Designing a minibinder against a DUF2442 domain-containing protein

An arginine stood near the very start of the target chain, presenting a positive charge on a long, flexible stem. The target was a DUF2442 domain-containing protein from an Acidobacteriota bacterium, and its partner was a 90-residue helical minibinder. All the structures and binding outcomes here came from computation, and none was measured.

Target sequence: MNRDKHFIIAEKFGNRDLAELPKIKNLVLEKRNRRMKFDLSNGVTLIVPADSIQGLQKASDVDLTNIELWDEGLMIYWKRLDVAFQTSSLLLGVFGTKQWMKRMQAGKNLTGPNIIKKQNKKVA

Starting binder: GLEELAEKIDEAFDENTNSPESPEQMAKNAIIAFYQTIKDFIEEHPEYKDDESVQLAIEVLEEIIEKGAVFSYLELMILRYWVKVILLDL

Structure prediction before any mutation:
Amino acid sequence: MNRDKHFIIAEKFGNRDLAELPKIKNLVLEKRNRRMKFDLSNGVTLIVPADSIQGLQKASDVDLTNIELWDEGLMIYWKRLDVAFQTSSLLLGVFGTKQWMKRMQAGKNLTGPNIIKKQNKKVA
Amino acid sequence: GLEELAEKIDEAFDENTNSPESPEQMAKNAIIAFYQTIKDFIEEHPEYKDDESVQLAIEVLEEIIEKGAVFSYLELMILRYWVKVILLDL
């Protein structure tokens, strides 16, 4: 009895999200720079370099454009790569697992002051 | 409290739905992560072991895992809400 009441409430929240969350309508690949242009249902055009998204770094242009849109575009699936992402997460700049995002940010910083300080201390 | 656990469910959802995996595997991983999140919380907070809302959430998740149902992203999002609504007794 209470389990069914709880489910009805959850379903209302889920259906609200389906109505309100941004959806990918299409993808255009800019081949010269490997930037993916996502046209979203909320009027945003999201431009993301393919190399920024976990799992797409070594993808061919054909693989990058071979997509399926799931749940009206709430999720995009690159089927030849077996990679899927939430549209709302891409819009927030979440391009992989928390560990991946941490490593990508650290990788960019490895060429900066922290790398230099760490190397100097170990030599001394 | 159970509000902290509900927040951990959201974290498990986000961690398992923003990764390079098929939609089917992503949903399977997320469902297992919801279950493990509750189990880990009980281990850290044994006073909730017999909580009616916690046990109902476990029951729902165990049933889903046992049946091996394939979830769409929308269905997974609804399940995330269902677990939270149960835990918070909304």
């Amino acid at each position: 009895m209470n389990r069914d009441k709880h489910f009805i409430i959850a379903e209302k929240f889920g259906n609200r999200d389906l109505a309100e969350l941004p959806k990918i309508k299409n993808l255009v690949l800019e081949k010269r720079n490997r930037r993916m242009k996502f046209d979203l249902s909320n009027g945003v055009t999201l431009i993301v370099p393919a190399d920024s998204i976990q799992g797409l770094q070594k993808a061919s242009d054909v693989d990058l454009t071979n997509i399926e849109l799931w749940d009206e575009g709430l999720m995009i699936y690159w089927k030849r790569l077996d990679v899927a992402f939430q549209t709302s997460s891409l819009l927030l700049g979440v391009f992989g697992t928390k560990q991946w995002m941490k490593r990508m940010q650290a990788g960019k910083n490895l060429t900066g002051p922290n790398i230099i300080k760490k190397q100097n201390k170990k030599v001394a | 409290g159970l509000e902290e656990l509900a927040e951990k469910i959201d974290e498990a959802f986000d961690e398992n739905t923003n990764s390079p995996e098929s939609p089917e595997q992503m949903a399977k991983n997320a469902i297992i992560a919801f279950y493990q999140t509750i189990k880990d919380f009980i281990e850290e907070h044994p006073e909730y072991k017999d909580d009616e809302s916690v046990q109902l959430a476990i029951e729902v998740l165990e049933e889903i895992i046992e049946k091996g149902a394939v979830f769409s992203y929308l269905e997974l999002m609804i399940l995330r809400y269902w677990v939270k609504v149960i835990l918070l007794d909304l």

Initially, the binder's fourth helix lay along the target's helical stretch from Arg3 to Leu18, while its third helix offered two glutamates to that arginine. The loop leading into its second helix met the target's strands around Ala84. Each round mutated the best design so far, called the reference.

Round 1. Once E21Q and S72N were made, the predicted interaction stayed about the same, so neither was kept. Binder residue 21, in the loop, hydrogen-bonded to target Ala84 backbone to backbone, which either side chain allowed. Binder Ser72 had only grazed target Asp71, and the asparagine rested against target Trp70 to no evident benefit.

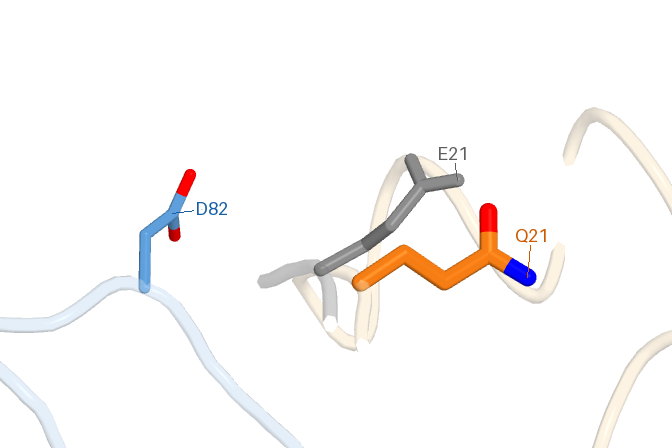
E21Q near target Asp82, with the old side chain in gray, the new one in orange and target residues in blue. Here and below, any dashes link polar atoms that lie close in one sampled model; only those that persist from model to model count as bonds in the text.

Round 2. With E21Q and Y73L introduced, predicted binding improved, and both entered the reference. Gln21 kept the backbone bond. In the fourth helix, Leu73 lost the tyrosine's hydrogen bond to target Gln86 but still packed against that residue and target Leu74 and Met75, while binder Ser72 gained a hydrogen bond to target Asp71. Leucine may suit this largely greasy patch, though neither mutation was tested alone.

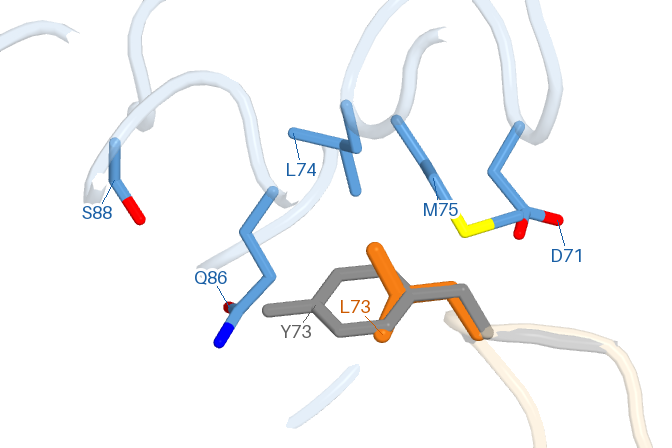
Y73L with target Asp71, Leu74, Met75 and Gln86.

Round 3. Against the reference, E15Q and E59Q were predicted to leave binding essentially unchanged, and were dropped. Binder Glu15, in the first helix, lost its salt bridge to target Lys98, and Glu59, in the third, lost its bridge to target Arg3. Such pairs may contribute little when water competes for the charges.

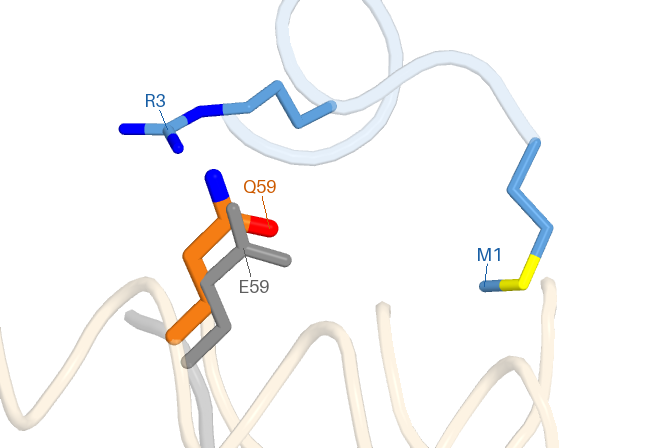
E59Q with target Met1 and Arg3.

Round 4. Modelled binding under L73F was preserved, and the reference kept its leucine. Phenylalanine made the same backbone bond to target Asp71 and touched the same target side chains, suggesting that the patch had room for a nonpolar ring.

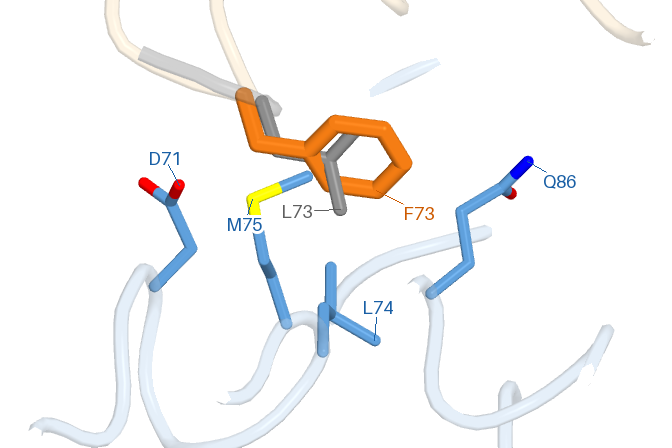
L73F with target Asp71, Leu74, Met75 and Gln86.

Round 5. M77R and Y81D were expected to strengthen the complex, and both were carried forward. In the fourth helix, Met77 had merely packed against target Asp17 and Leu74, whereas Arg77 formed a salt bridge with Asp17 and a hydrogen bond to target Gln86. Asp81 still touched target Ala10 and Phe13, but traded the tyrosine's hydrogen bond to Asp17 for a close approach of like charges, and binder Arg80 lost its own bridge there. The new arginine plausibly outweighed those costs, though the pair was never separated.

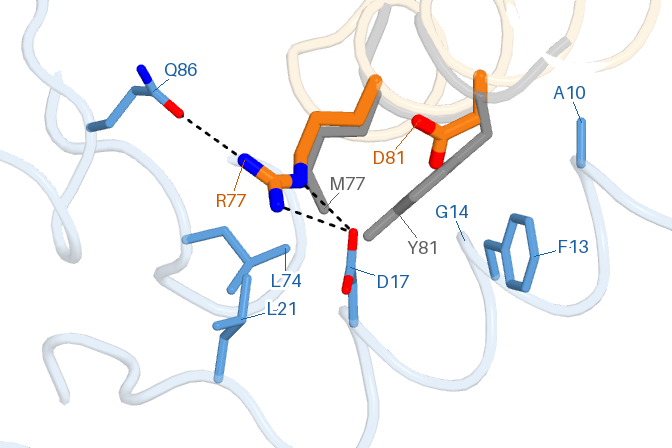
M77R and Y81D with target Ala10, Phe13, Asp17, Leu74 and Gln86.

Round 6. Once Q21H and I86F were made, the predicted interaction was severely undermined, and both were discarded. His21 retained the backbone bond. Late in the fourth helix, Ile86 had touched target His6, and the larger phenylalanine also reached target Arg3. Binder Asp89 lost its hydrogen bond to His6, and binder Glu52 its contact with target Met1, so crowding at this end was one possible cause.

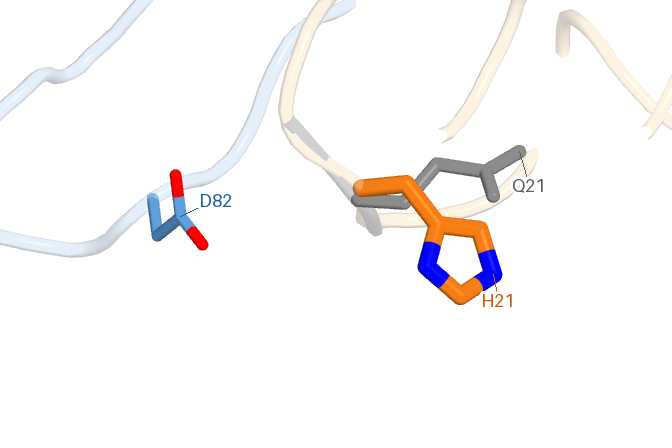
Q21H near target Asp82.

Round 7. When L73F and D81E were introduced, predicted binding weakened, and the reference stood. Phe73 matched the leucine's contacts, and Glu81 still touched target Ala10 and Phe13 while escaping the close approach to target Asp17. L73F had been harmless on the earlier reference, which cast suspicion on D81E, but the contacts offered no clear explanation.

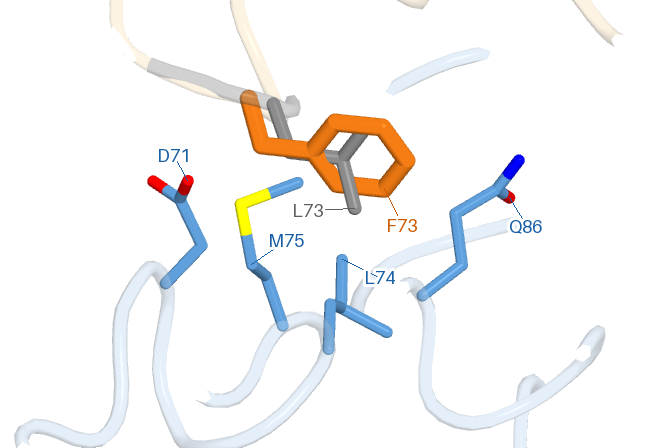
L73F with target Asp71, Leu74, Met75 and Gln86.

Round 8. Q21Y and L73Y were predicted to make a poorer binder and were not kept. Both positions retained their contacts, but binder Phe13 and Thr17 stopped packing against target Gln86, and binder Pro20 left target Val83. Tyrosine at 73 had now been on the weaker side of two comparisons, hinting that its hydroxyl was unwelcome, although position 21 changed both times.

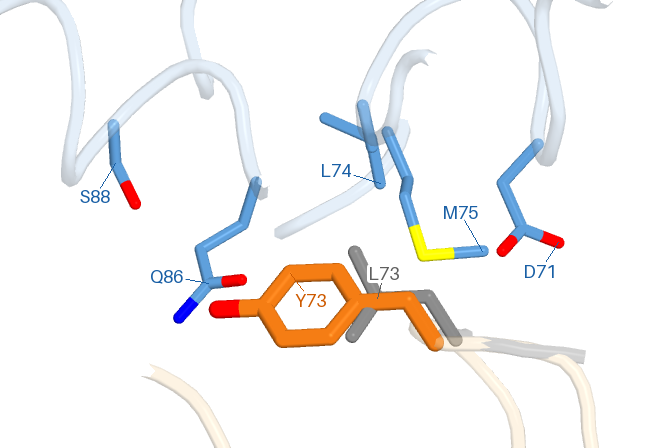
L73Y with target Asp71, Leu74, Met75 and Gln86.

Round 9. Computed binding under P20I was impaired, so the proline stayed. Isoleucine touched the same target residues, Gln54 and Val83, but the binder's loop rearranged. Its Gln21 and Ser22 lost their backbone bonds to target Ala84 and Asp82, while its Ser19 took over Ala84 and its Asn18 bonded to the backbone of target Gln86. Proline's rigid ring probably held the loop in a more favorable register.

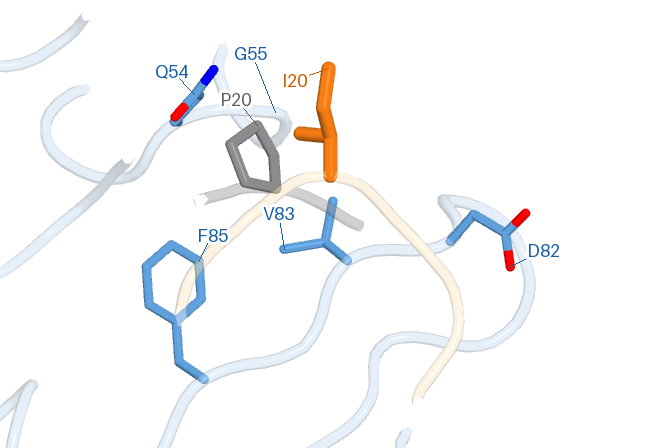
P20I with target Gln54, Asp82, Val83 and Phe85.

Round 10. L74N and W82Q were expected to weaken the complex greatly, and both were rejected. Binder Leu74 had nestled against target Gly14, Leu18 and Asp71, but asparagine packed only against Leu18. Further along the fourth helix, Gln82 still touched target His6 and Phe7 but lacked the tryptophan's hydrogen bond to the backbone of target Arg3. Making two hydrophobic anchors polar likely explained the loss.

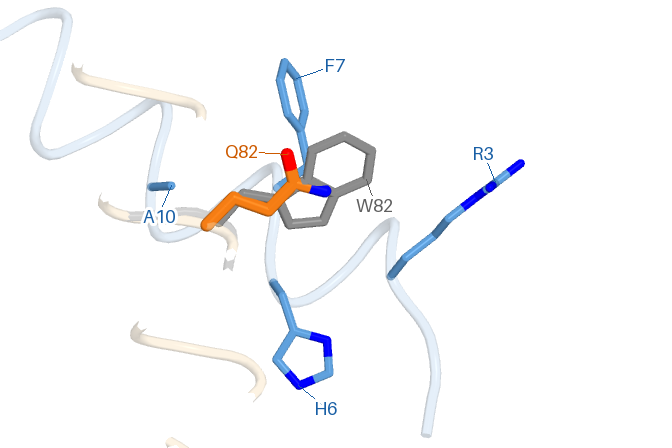
W82Q with target Arg3, His6, Phe7 and Ala10.

Round 11. Once I64A was made, the predicted interaction was strengthened, and the alanine joined the reference. Neither residue at this third-helix position steadily touched the target, and elsewhere binder Thr17 merely stopped packing against target Gln86. The contacts did not explain the gain, though the binder's helices may have settled differently.

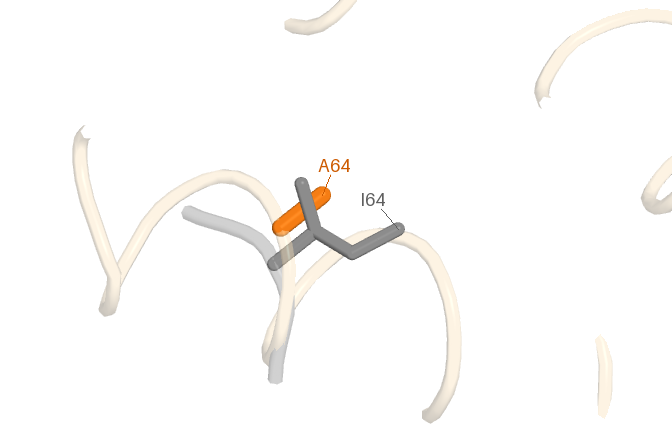
I64A, with no target residue close enough to be drawn.

Round 12. With F13L and L56E introduced, modelled binding weakened, and neither was retained. In the binder's first helix, Leu13 gave up the phenylalanine's contact with target Gln86. In the third, Glu56 touched target Met1 and Arg3 without forming a salt bridge, while binder Glu59 and Trp82 lost their bonds to Arg3. Leucine may have been a better support for the arginine's stem, but either mutation could have been responsible.

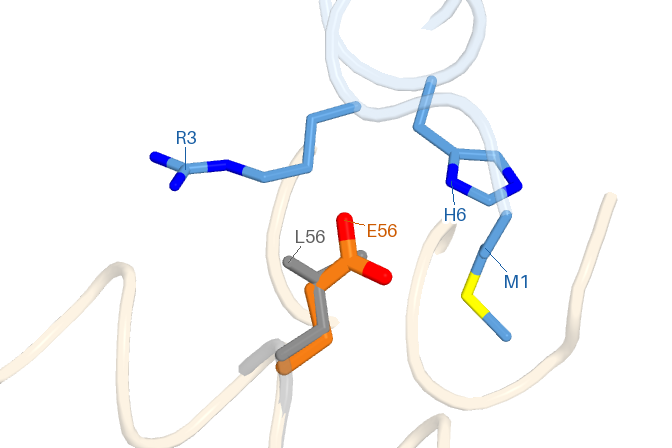
L56E with target Met1, Arg3 and His6.

Round 13. S19R and D89N were predicted to leave binding much as it was, and were set aside. Like the serine, binder Arg19 only brushed target Ala84, Phe85 and Thr97. Near the binder's tail, Asn89 lost the aspartate's contact with target Met1 and its hydrogen bond to target His6. That bond thus looked dispensable, and unlikely to explain round 6 by itself.

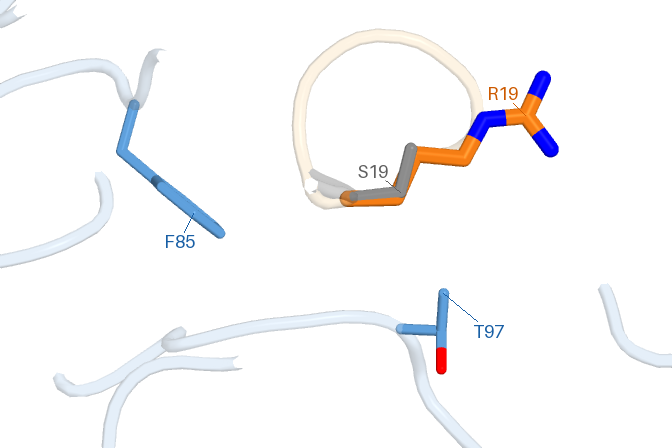
S19R with target Phe85 and Thr97.

Round 14. Predicted binding under L74I was maintained, and the reference did not change. The isoleucine kept the leucine's contacts with target Leu18 and Asp71, exchanging target Gly14 for target Asp17 and Leu74. Hydrophobic character seemed to matter more here than exact branching.

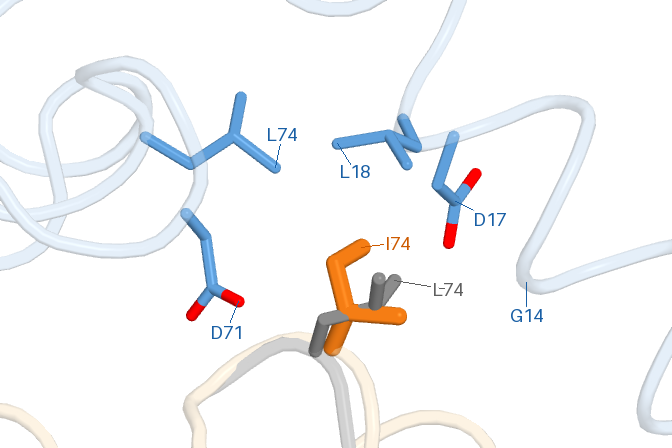
L74I with target Gly14, Asp17, Leu18, Asp71 and Leu74.

Round 15. W82D was expected to weaken the complex and was discarded. Binder Asp82 formed a salt bridge with target Arg3 and still touched target Phe7, but lost the tryptophan's backbone hydrogen bond to Arg3 and its packing against Arg3, His6 and Ala10 of the target. Binder Glu59 and Glu63 also lost their bridges to the arginine. A new charge pair apparently could not replace the broad indole ring.

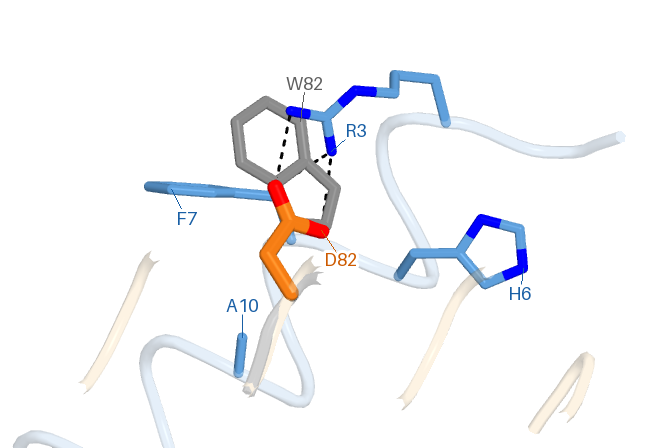
W82D with target Arg3, His6, Phe7 and Ala10.

Round 16. Once L56Y and L73E were made, the predicted interaction deteriorated sharply, and both were rejected. Binder Tyr56 engaged target Asp4 in place of Arg3, and binder Glu59, Glu63 and Trp82 all lost their bonds to the arginine. Glu73 kept the leucine's contacts but put a negative charge beside target Leu74 and Met75, near target Asp71. Either disturbance could have been costly.

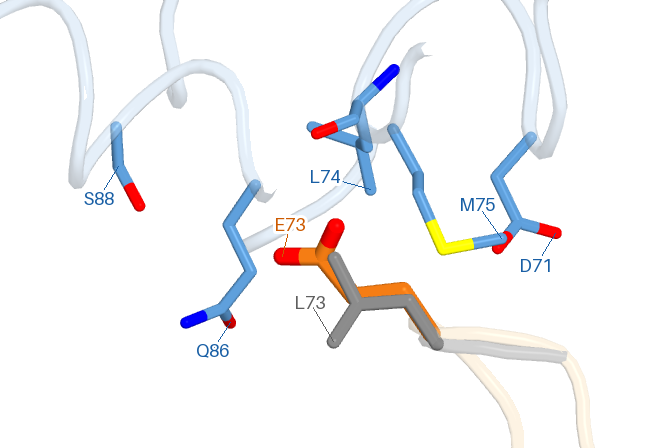
L73E with target Asp71, Leu74, Met75 and Gln86.

The best design was the reference from round 11, carrying E21Q, I64A, Y73L, M77R and Y81D. It was predicted to bind far better than the starting design, with a confidently modelled interface.

Final binder: GLEELAEKIDEAFDENTNSPQSPEQMAKNAIIAFYQTIKDFIEEHPEYKDDESVQLAIEVLEEAIEKGAVFSLLELRILRDWVKVILLDL

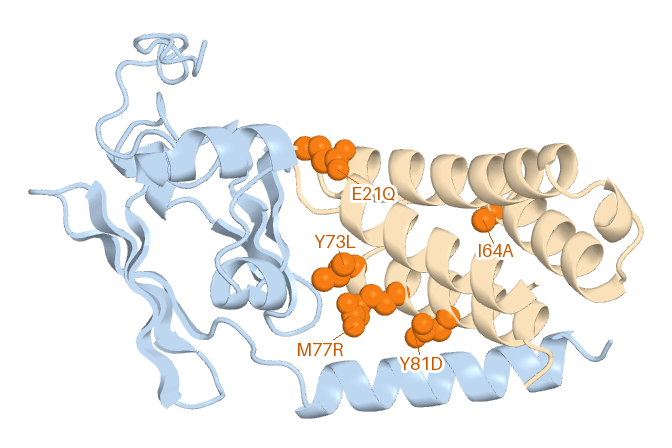
The whole final complex, with the target in pale blue, the binder in pale orange and side chains that differ from the start as orange spheres.

For this target, the predictions favored a fourth helix with hydrophobic anchors: tryptophan at binder position 82 against target Arg3, His6 and Phe7, leucine or isoleucine at 74 beside target Leu18, and leucine or phenylalanine at 73 against target Met75. They also favored Arg77, facing target Asp17, together with Asp81, and the smaller alanine at 64, away from the interface. In the binder's loop, they favored Pro20, with residues 21 and 22 bonding backbone to backbone with the target's strand.

The clearest changes to avoid were aspartate at binder position 82 and isoleucine at 20, each predicted to weaken binding alone. Evidence from paired mutations also argued against polar residues at 73 and 74, rings at 21 and 86, glutamate at 81, and replacing binder Phe13 or Leu56. The salt bridges from binder Glu15 and Glu59 appeared optional, so the predictions favored protecting the packing and the loop's shape ahead of those charge pairs.